Fitting a nanobody to a helical surface of PilH

A patch of nonpolar side chains bordered by charges poses a double problem: a binder must cover the greasy middle closely while offering polar partners at the rim. Such a site lies on the helices of PilH, a twitching motility response regulator from Breoghania. The structures here are predicted, and every verdict on binding is computed from their interfaces, not measured.

Target sequence: MATALIVDDDPDWLTLIEIVLGKEGMGTMKCTEGRGAFDVARMEHPDLIILDVFMPGVDGFQLLWQLQNTPETKEIPIVMVSSRDSVMDVSWGERLGAFTYISKNAPFKELAPLLAEAASAALSAAAQDRMSDAG

Starting nanobody: EVQLVESGGGVVQPGGSLRLSCAASGSIRDMDILAWYRQAPGKQRELVALIISEDYEGSADSVKGRFTISRVNAKDTVYLQMNSLRPEDTALYYCYMNRETGSSSDQYWGQGTLVTVSS

This is the structural model for those sequences.
């Protein structure tokens, strides 16, 4: 069973994302603080990270960069889910290595299947890369 | 304009069950979110369970496996079945519904029904 780390300071969003991913058969770990998220990712090695940009005291783009530039966590695919969704924000997340970027401003009926699809796609892509790299 | 009225709260012993009802004054068929929230004294309101459209439903970790949300569109009613109740489930329980239309969202809250779990 694949496990996702959900990083968001809003407990309602943590629950919403968990429900969507749980329908896809995923387990979840939840983190309300960005700094704690890096340590959890290093220690627990989740198969996927769902990451918000706006969190008190932590810039989610900076956390994305840190995860992508740390050997222990760089292979973990990251899906951004954030209300910060300008063209520049999305482009920045993509350049920093996010697998994809999903707006919290989308209607929930559109957001939920987008998230489910993105999570499944991210897990599939990471599994193929690990198989190729391992030989 | 939709009004929501919760019912079914009460006092129950640990391990007991309750079923909450949320009657809407209008159709719930087109709602995008149907949910139950709760708020214990001195704590922030938290999401307990939700249905997104008709595709996703589930409950928060704190109540997973014990609480189940359901809907009956013909009655314009949403339910919360609460089993294996614990003292920490004591709270005011609110029904919530949301209808999204393009860039706007209509949100509806009930007044709440009190659940007390104590011996």
């Amino acid at each position: 069973m694949a496990t996702a780390l959900i990083v968001d300071d809003d407990p309602d969003w943590l629950t919403l994302i968990e429900i969507v991913l749980g329908k896809e058969g995923m387990g979840t770990m939840k983190c309300t603080e960005g700094r704690g998220a890096f340590d959890v990712a290093r220690m627990e090695h989740p198969d996927l990270i769902i990451l918000d940009v706006f969190m008190p005291g932590v810039d989610g783009f900076q956390l994305l960069w840190q995860l992508q530039n740390t050997p222990e966590t760089k292979e973990i695919p990251i899906v951004m889910v954030s209300s910060r969704d300008s063209v520049m924000d999305v482009s920045w997340g993509e350049r920093l290595g996010a697998f994809t970027y999903i707006s919290k401003n989308a209607p929930f009926k559109e957001l939920a299947p987008l998230l489910a699809e993105a999570a499944s796609a991210a897990l599939s892509a990471a599994a193929q890369d690990r198989m190729s790299d391992a030989g | 304009e939709v009004q929501l009225v919760e019912s079914g709260g009460g006092v129950v012993q640990p391990g007991g069950s309750l079923r909450l009802s949320c009657a809407a004054s209008g159709s719930i068929r087109d709602m995008d979110i149907l949910a139950w929230y709760r708020q214990a004294p001195g704590k922030q309101r938290e999401l307990v369970a939700l249905i997104i459209s008709e595709d996703y439903e589930g409950s928060a970790d704190s109540v997973k496996g014990r609480f189940t949300i359901s809907r009956v569109n013909a009655k314009d009613t949403v339910y919360l079945q609460m089993n294996s109740l614990r003292p920490e489930d004591t709270a005011l329980y609110y029904c919530y519904m949301n209808r999204e239309t393009g860039s706007s969202s209509d949100q509806y809250w009930g007044q709440g029904t009190l659940v007390t779990v104590s011996s």

Numbering is sequential along each chain and follows no antibody scheme. Target residues L16, I19, V20, F108 and A112 supply the nonpolar surface, bordered by D12, E18, K23, K30 and K109. Every edit is made to the nanobody, whose starting sequence is the working design until an improvement replaces it.

The first design carries S53→D in CDR2, and predicted affinity is essentially unchanged. Serine and aspartate both merely graze target K109, so the new charge gains no salt bridge.

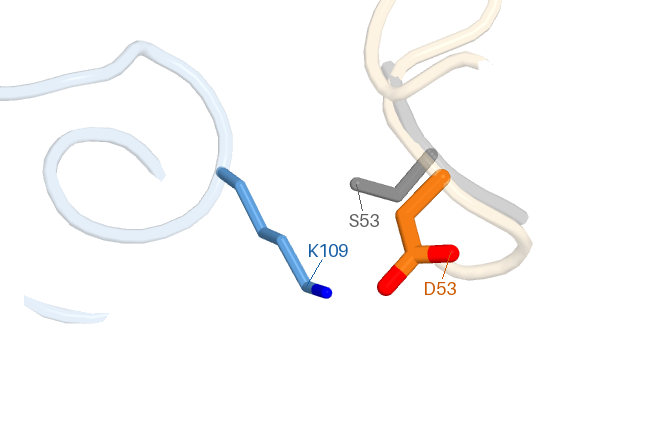
S53→D beside target K109, with the old side chain gray, the new one orange and the target blue. Only one of the repeated predictions is pictured each time, with dashes for its possible hydrogen bonds; the description keeps to bonds found in a majority of the models.

With Y56→W in CDR2, the nanobody is predicted to bind far more weakly. Tyrosine lies against target V20, K23, A112 and P113, whereas the variant cannot be placed reliably. The larger indole may not fit this space.

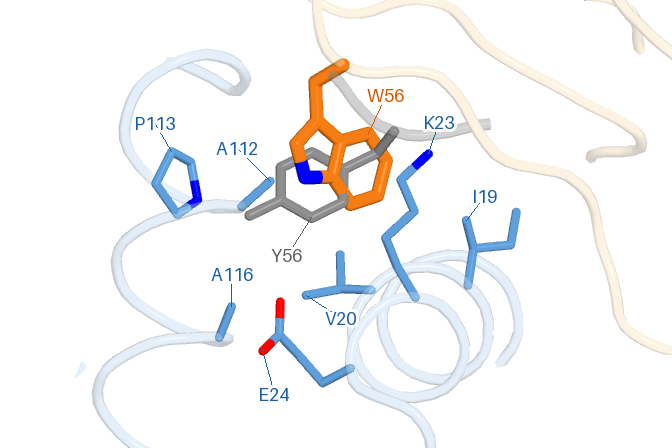
Y56→W among target residues including V20, K23, A112 and P113.

S53→Q leaves predicted affinity about level. Glutamine reaches far enough to rest against target K109, which serine only brushes, but this brings no evident benefit and serine stays.

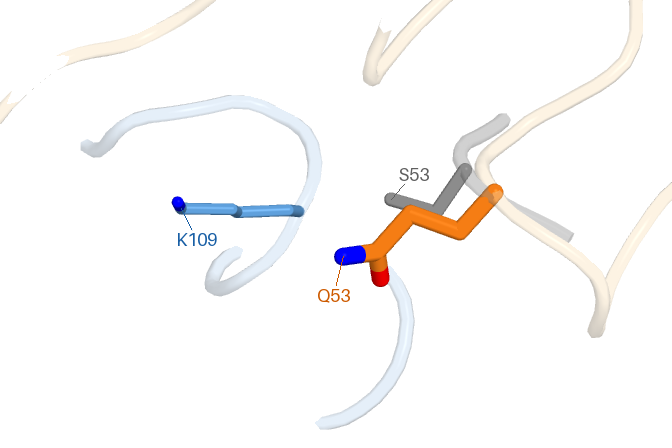
S53→Q next to target K109.

The next design makes I33→L in CDR1, and predicted affinity rises sharply. Both isomers contact target F108, but moving the branch away from the backbone may let neighboring residues settle closer. Binder I52 now meets target L16, binder S53 meets K109, and binder N98 meets F108, although binder D32 loses its salt bridge to K109. This becomes the working design.

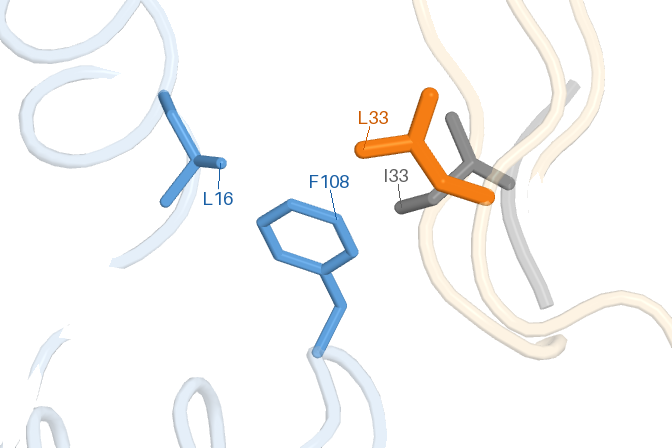
I33→L with target L16 and F108.

Combining G58→L in CDR2 with E100→M in CDR3 lowers predicted affinity greatly. Previously the glycine skimmed target I19 and the glutamate rested on P107; now no dependable binding arrangement emerges. Either edit could be responsible.

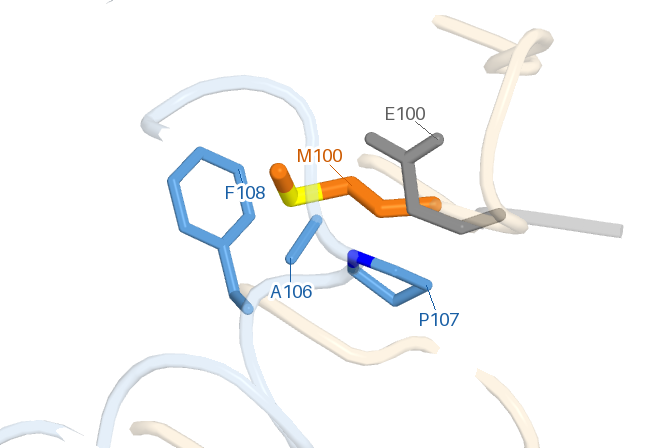
E100→M overlaid on the earlier pose, near target A106, P107 and F108.

A design pairing I52→V with G58→Y is predicted to bind much more weakly, and its position on the target is uncertain. Valine shortens a side chain that touched target L16, F108 and A112, while tyrosine adds bulk near I19. Lost packing and crowding are both plausible causes.

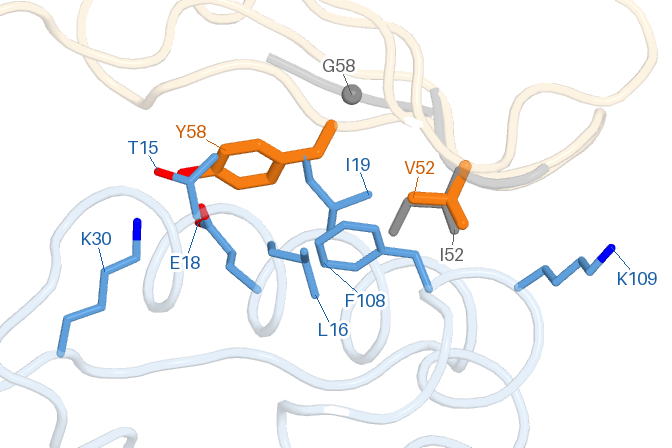
I52→V and G58→Y overlaid on the earlier pose, near target residues including L16, I19 and F108.

After L50→N in CDR2, predicted affinity falls steeply. Leucine covers target L16 and I19, and the variant yields no trustworthy complex. An amide probably suits this spot poorly, since those hydrocarbon side chains cannot replace its hydrogen bonds to water.

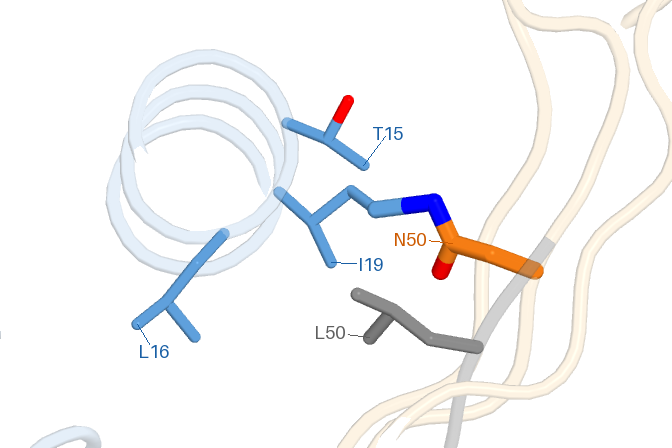
L50→N facing target T15, L16 and I19.

With N98→I in CDR3, the nanobody is predicted to bind more tightly. Both residues contact target F108, but nonpolar isoleucine is probably the better partner for a phenyl ring. Elsewhere, binder Y37 gains packing and a hydrogen bond with target D12, and binder E100 gains a hydrogen bond to the F108 backbone. The edit joins the working design.

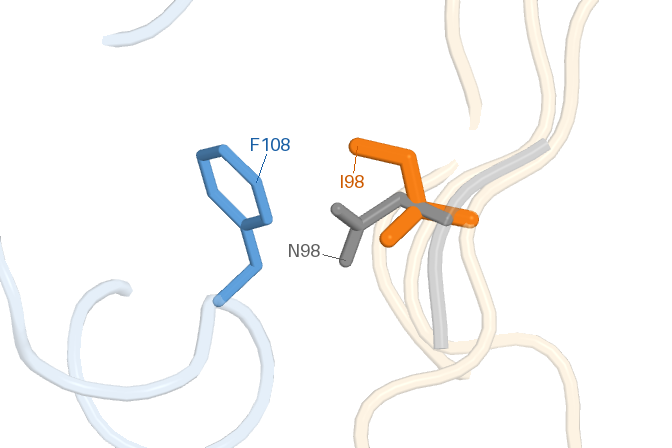
N98→I beside target F108.

Predicted affinity is higher when L34→I and E100→Q are made together, and both are carried forward. Neither residue at position 34 touches the target consistently. Glutamine keeps the contact with target P107 and the hydrogen bond to the F108 backbone, and adds packing against F108. A neutral amide may be easier to bury than a carboxylate, but the two edits' contributions cannot be separated.

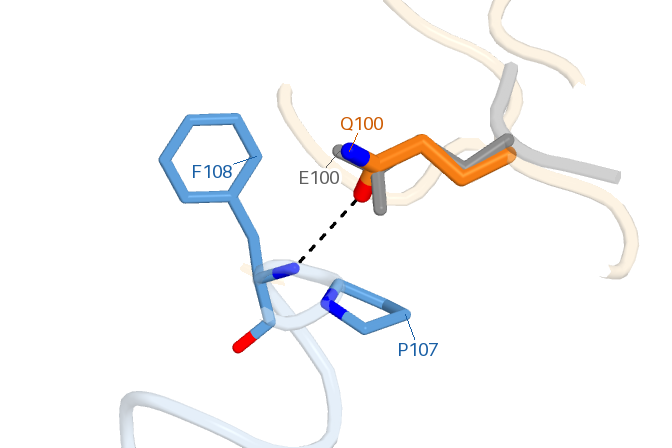
E100→Q with target P107 and F108.

I52→P together with Y56→W gives a far lower predicted affinity. The original residues span target L16, V20, K23, F108, A112 and P113, while the variant has no reliable placement. Tryptophan was already unfavorable alone, so the effect of proline is unknown.

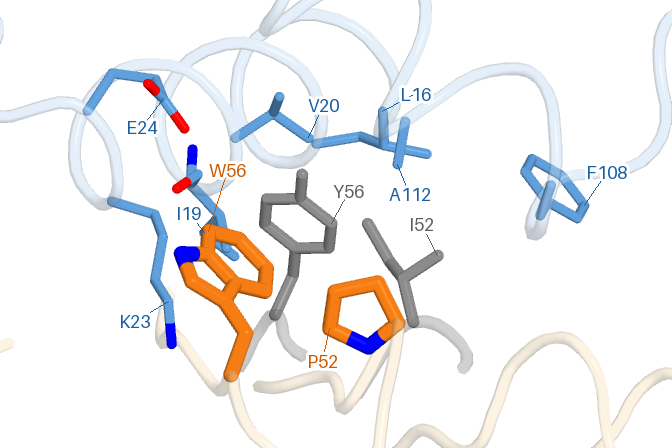
I52→P and Y56→W overlaid on the earlier pose, near target residues including L16, V20, K23 and F108.

The charge reversal R99→D in CDR3 makes little difference to predicted affinity. Neither side chain engages the target steadily, which may explain the tolerance, although binder S53 slips away from target K109. The working design keeps arginine.

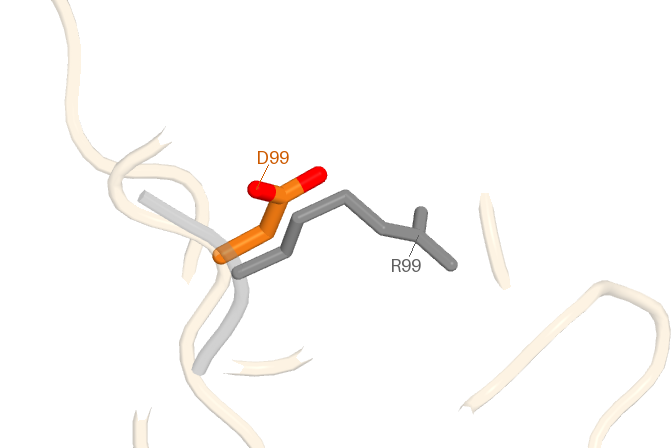
R99→D, with no target residue close enough to be drawn.

Under Q100→L, predicted affinity falls a long way. Glutamine lies against target P107 and F108 and hydrogen bonds to the F108 backbone; with leucine, the complex is poorly defined. Leucine's side chain cannot form that bond, which suggests a need for polarity here, consistent with the earlier methionine design.

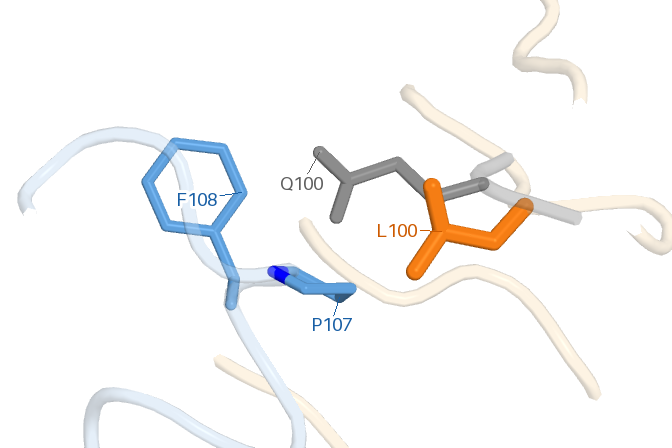
Q100→L overlaid on the earlier pose, beside target P107 and F108.

The design with D30→Y and L33→K in CDR1 is predicted to bind more weakly. Position 30 loses a backbone hydrogen bond with target K109, binder D32 leaves K109, and binder I52 leaves A112. Lysine still touches target F108, but brings a charge toward a nonpolar surface. Either edit may contribute.

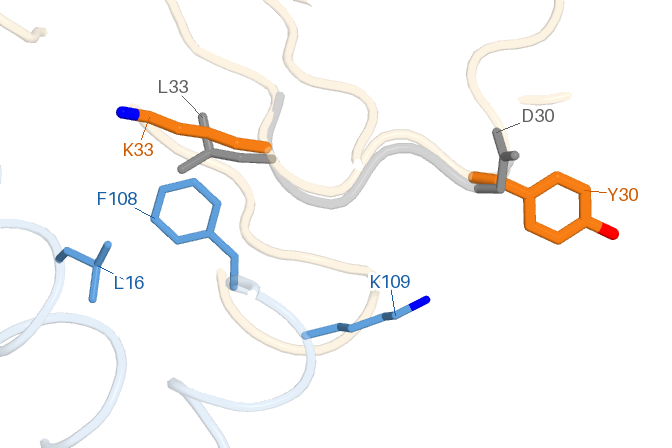
D30→Y and L33→K with target L16, F108 and K109.

For I52→F, predicted affinity holds roughly steady. The ring retains target L16 and A112 and exchanges F108 for I19 and V20. Binder Y56 also reaches I19, while binder D32 and S53 lose their packing with K109. Gains and losses appear to cancel, and isoleucine stays.

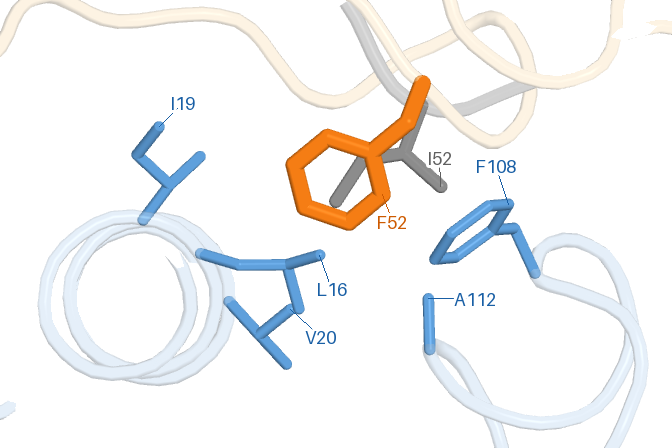
I52→F among target L16, I19, V20, F108 and A112.

L33→Y is predicted to bind about as tightly as the working design. Tyrosine lies against target F108 as leucine does, suggesting room for a ring, though binder I52 loses contact with A112. Leucine is retained.

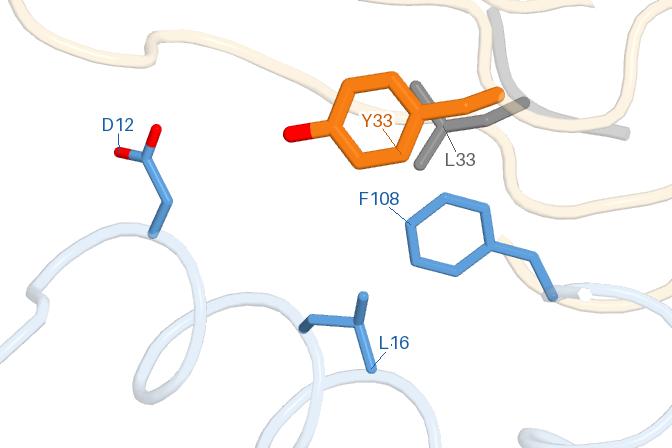
L33→Y near target D12, L16 and F108.

When D32→E is combined with S59→F, predicted affinity is much lower. The aspartate rested on target K109 and the serine lightly touched T15 and I19. The phenyl ring might crowd that helix, but without a credible model of the complex neither edit can be singled out.

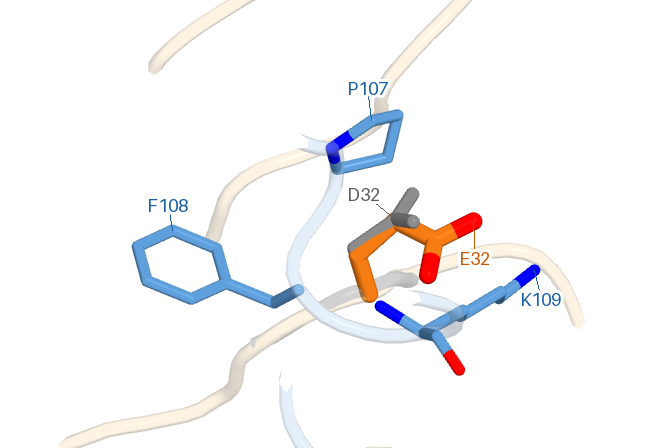
D32→E overlaid on the earlier pose, near target P107, F108 and K109.

With L50→F, the nanobody is predicted to bind far more weakly. The ring meets target I19 and K23 in place of L16 and I19, and the binder shifts. Binder L33 moves from target F108 to L16 and I19, and binder Y37 loses its hydrogen bond to D12. Taken with the asparagine result, this suggests that position 50 needs both nonpolar character and moderate size.

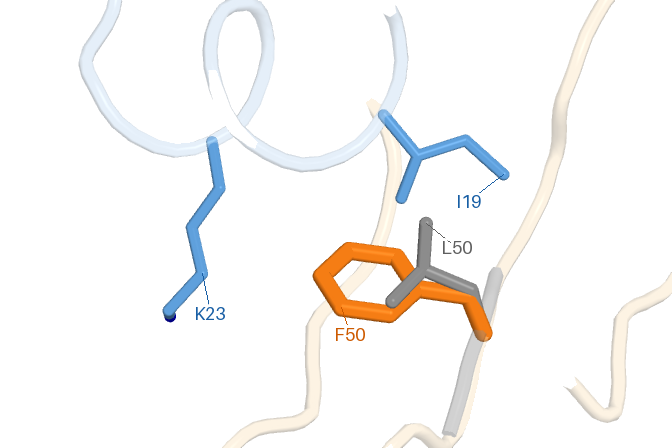
L50→F near target I19 and K23, with the earlier binder overlaid on the new pose.

The best design overall carries I33→L, L34→I, N98→I and E100→Q. Its interface is modelled with confidence, and its predicted affinity is far higher than that of the starting nanobody.

Final sequence: EVQLVESGGGVVQPGGSLRLSCAASGSIRDMDLIAWYRQAPGKQRELVALIISEDYEGSADSVKGRFTISRVNAKDTVYLQMNSLRPEDTALYYCYMIRQTGSSSDQYWGQGTLVTVSS

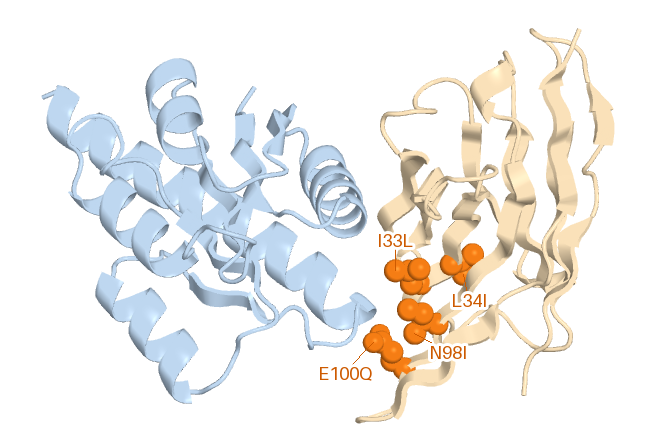
The whole final complex, with the target pale blue, the binder pale orange and the side chains that differ from the start as orange spheres.

The predictions favor a closely fitted nonpolar center. Target F108 is best served by leucine at binder position 33, where tyrosine is also tolerated, and isoleucine at 98. Binder L50 covers target L16 and I19, isoleucine or phenylalanine at 52 links L16 with A112, and binder Y56 spans V20, K23, A112 and P113.

At the rim, the favored design supplies polar partners: binder Q100 for the target F108 backbone, Y37 for target D12, D30 for a backbone hydrogen bond with target K109, and D61 and K64 for salt bridges with target K30 and E18. The edits tried at binder positions 53 and 99 matter little. The predictions argue against asparagine or phenylalanine at 50, tryptophan at 56 and leucine at 100. Bulky residues at 58 and 59 also look risky, although they appear only alongside other edits.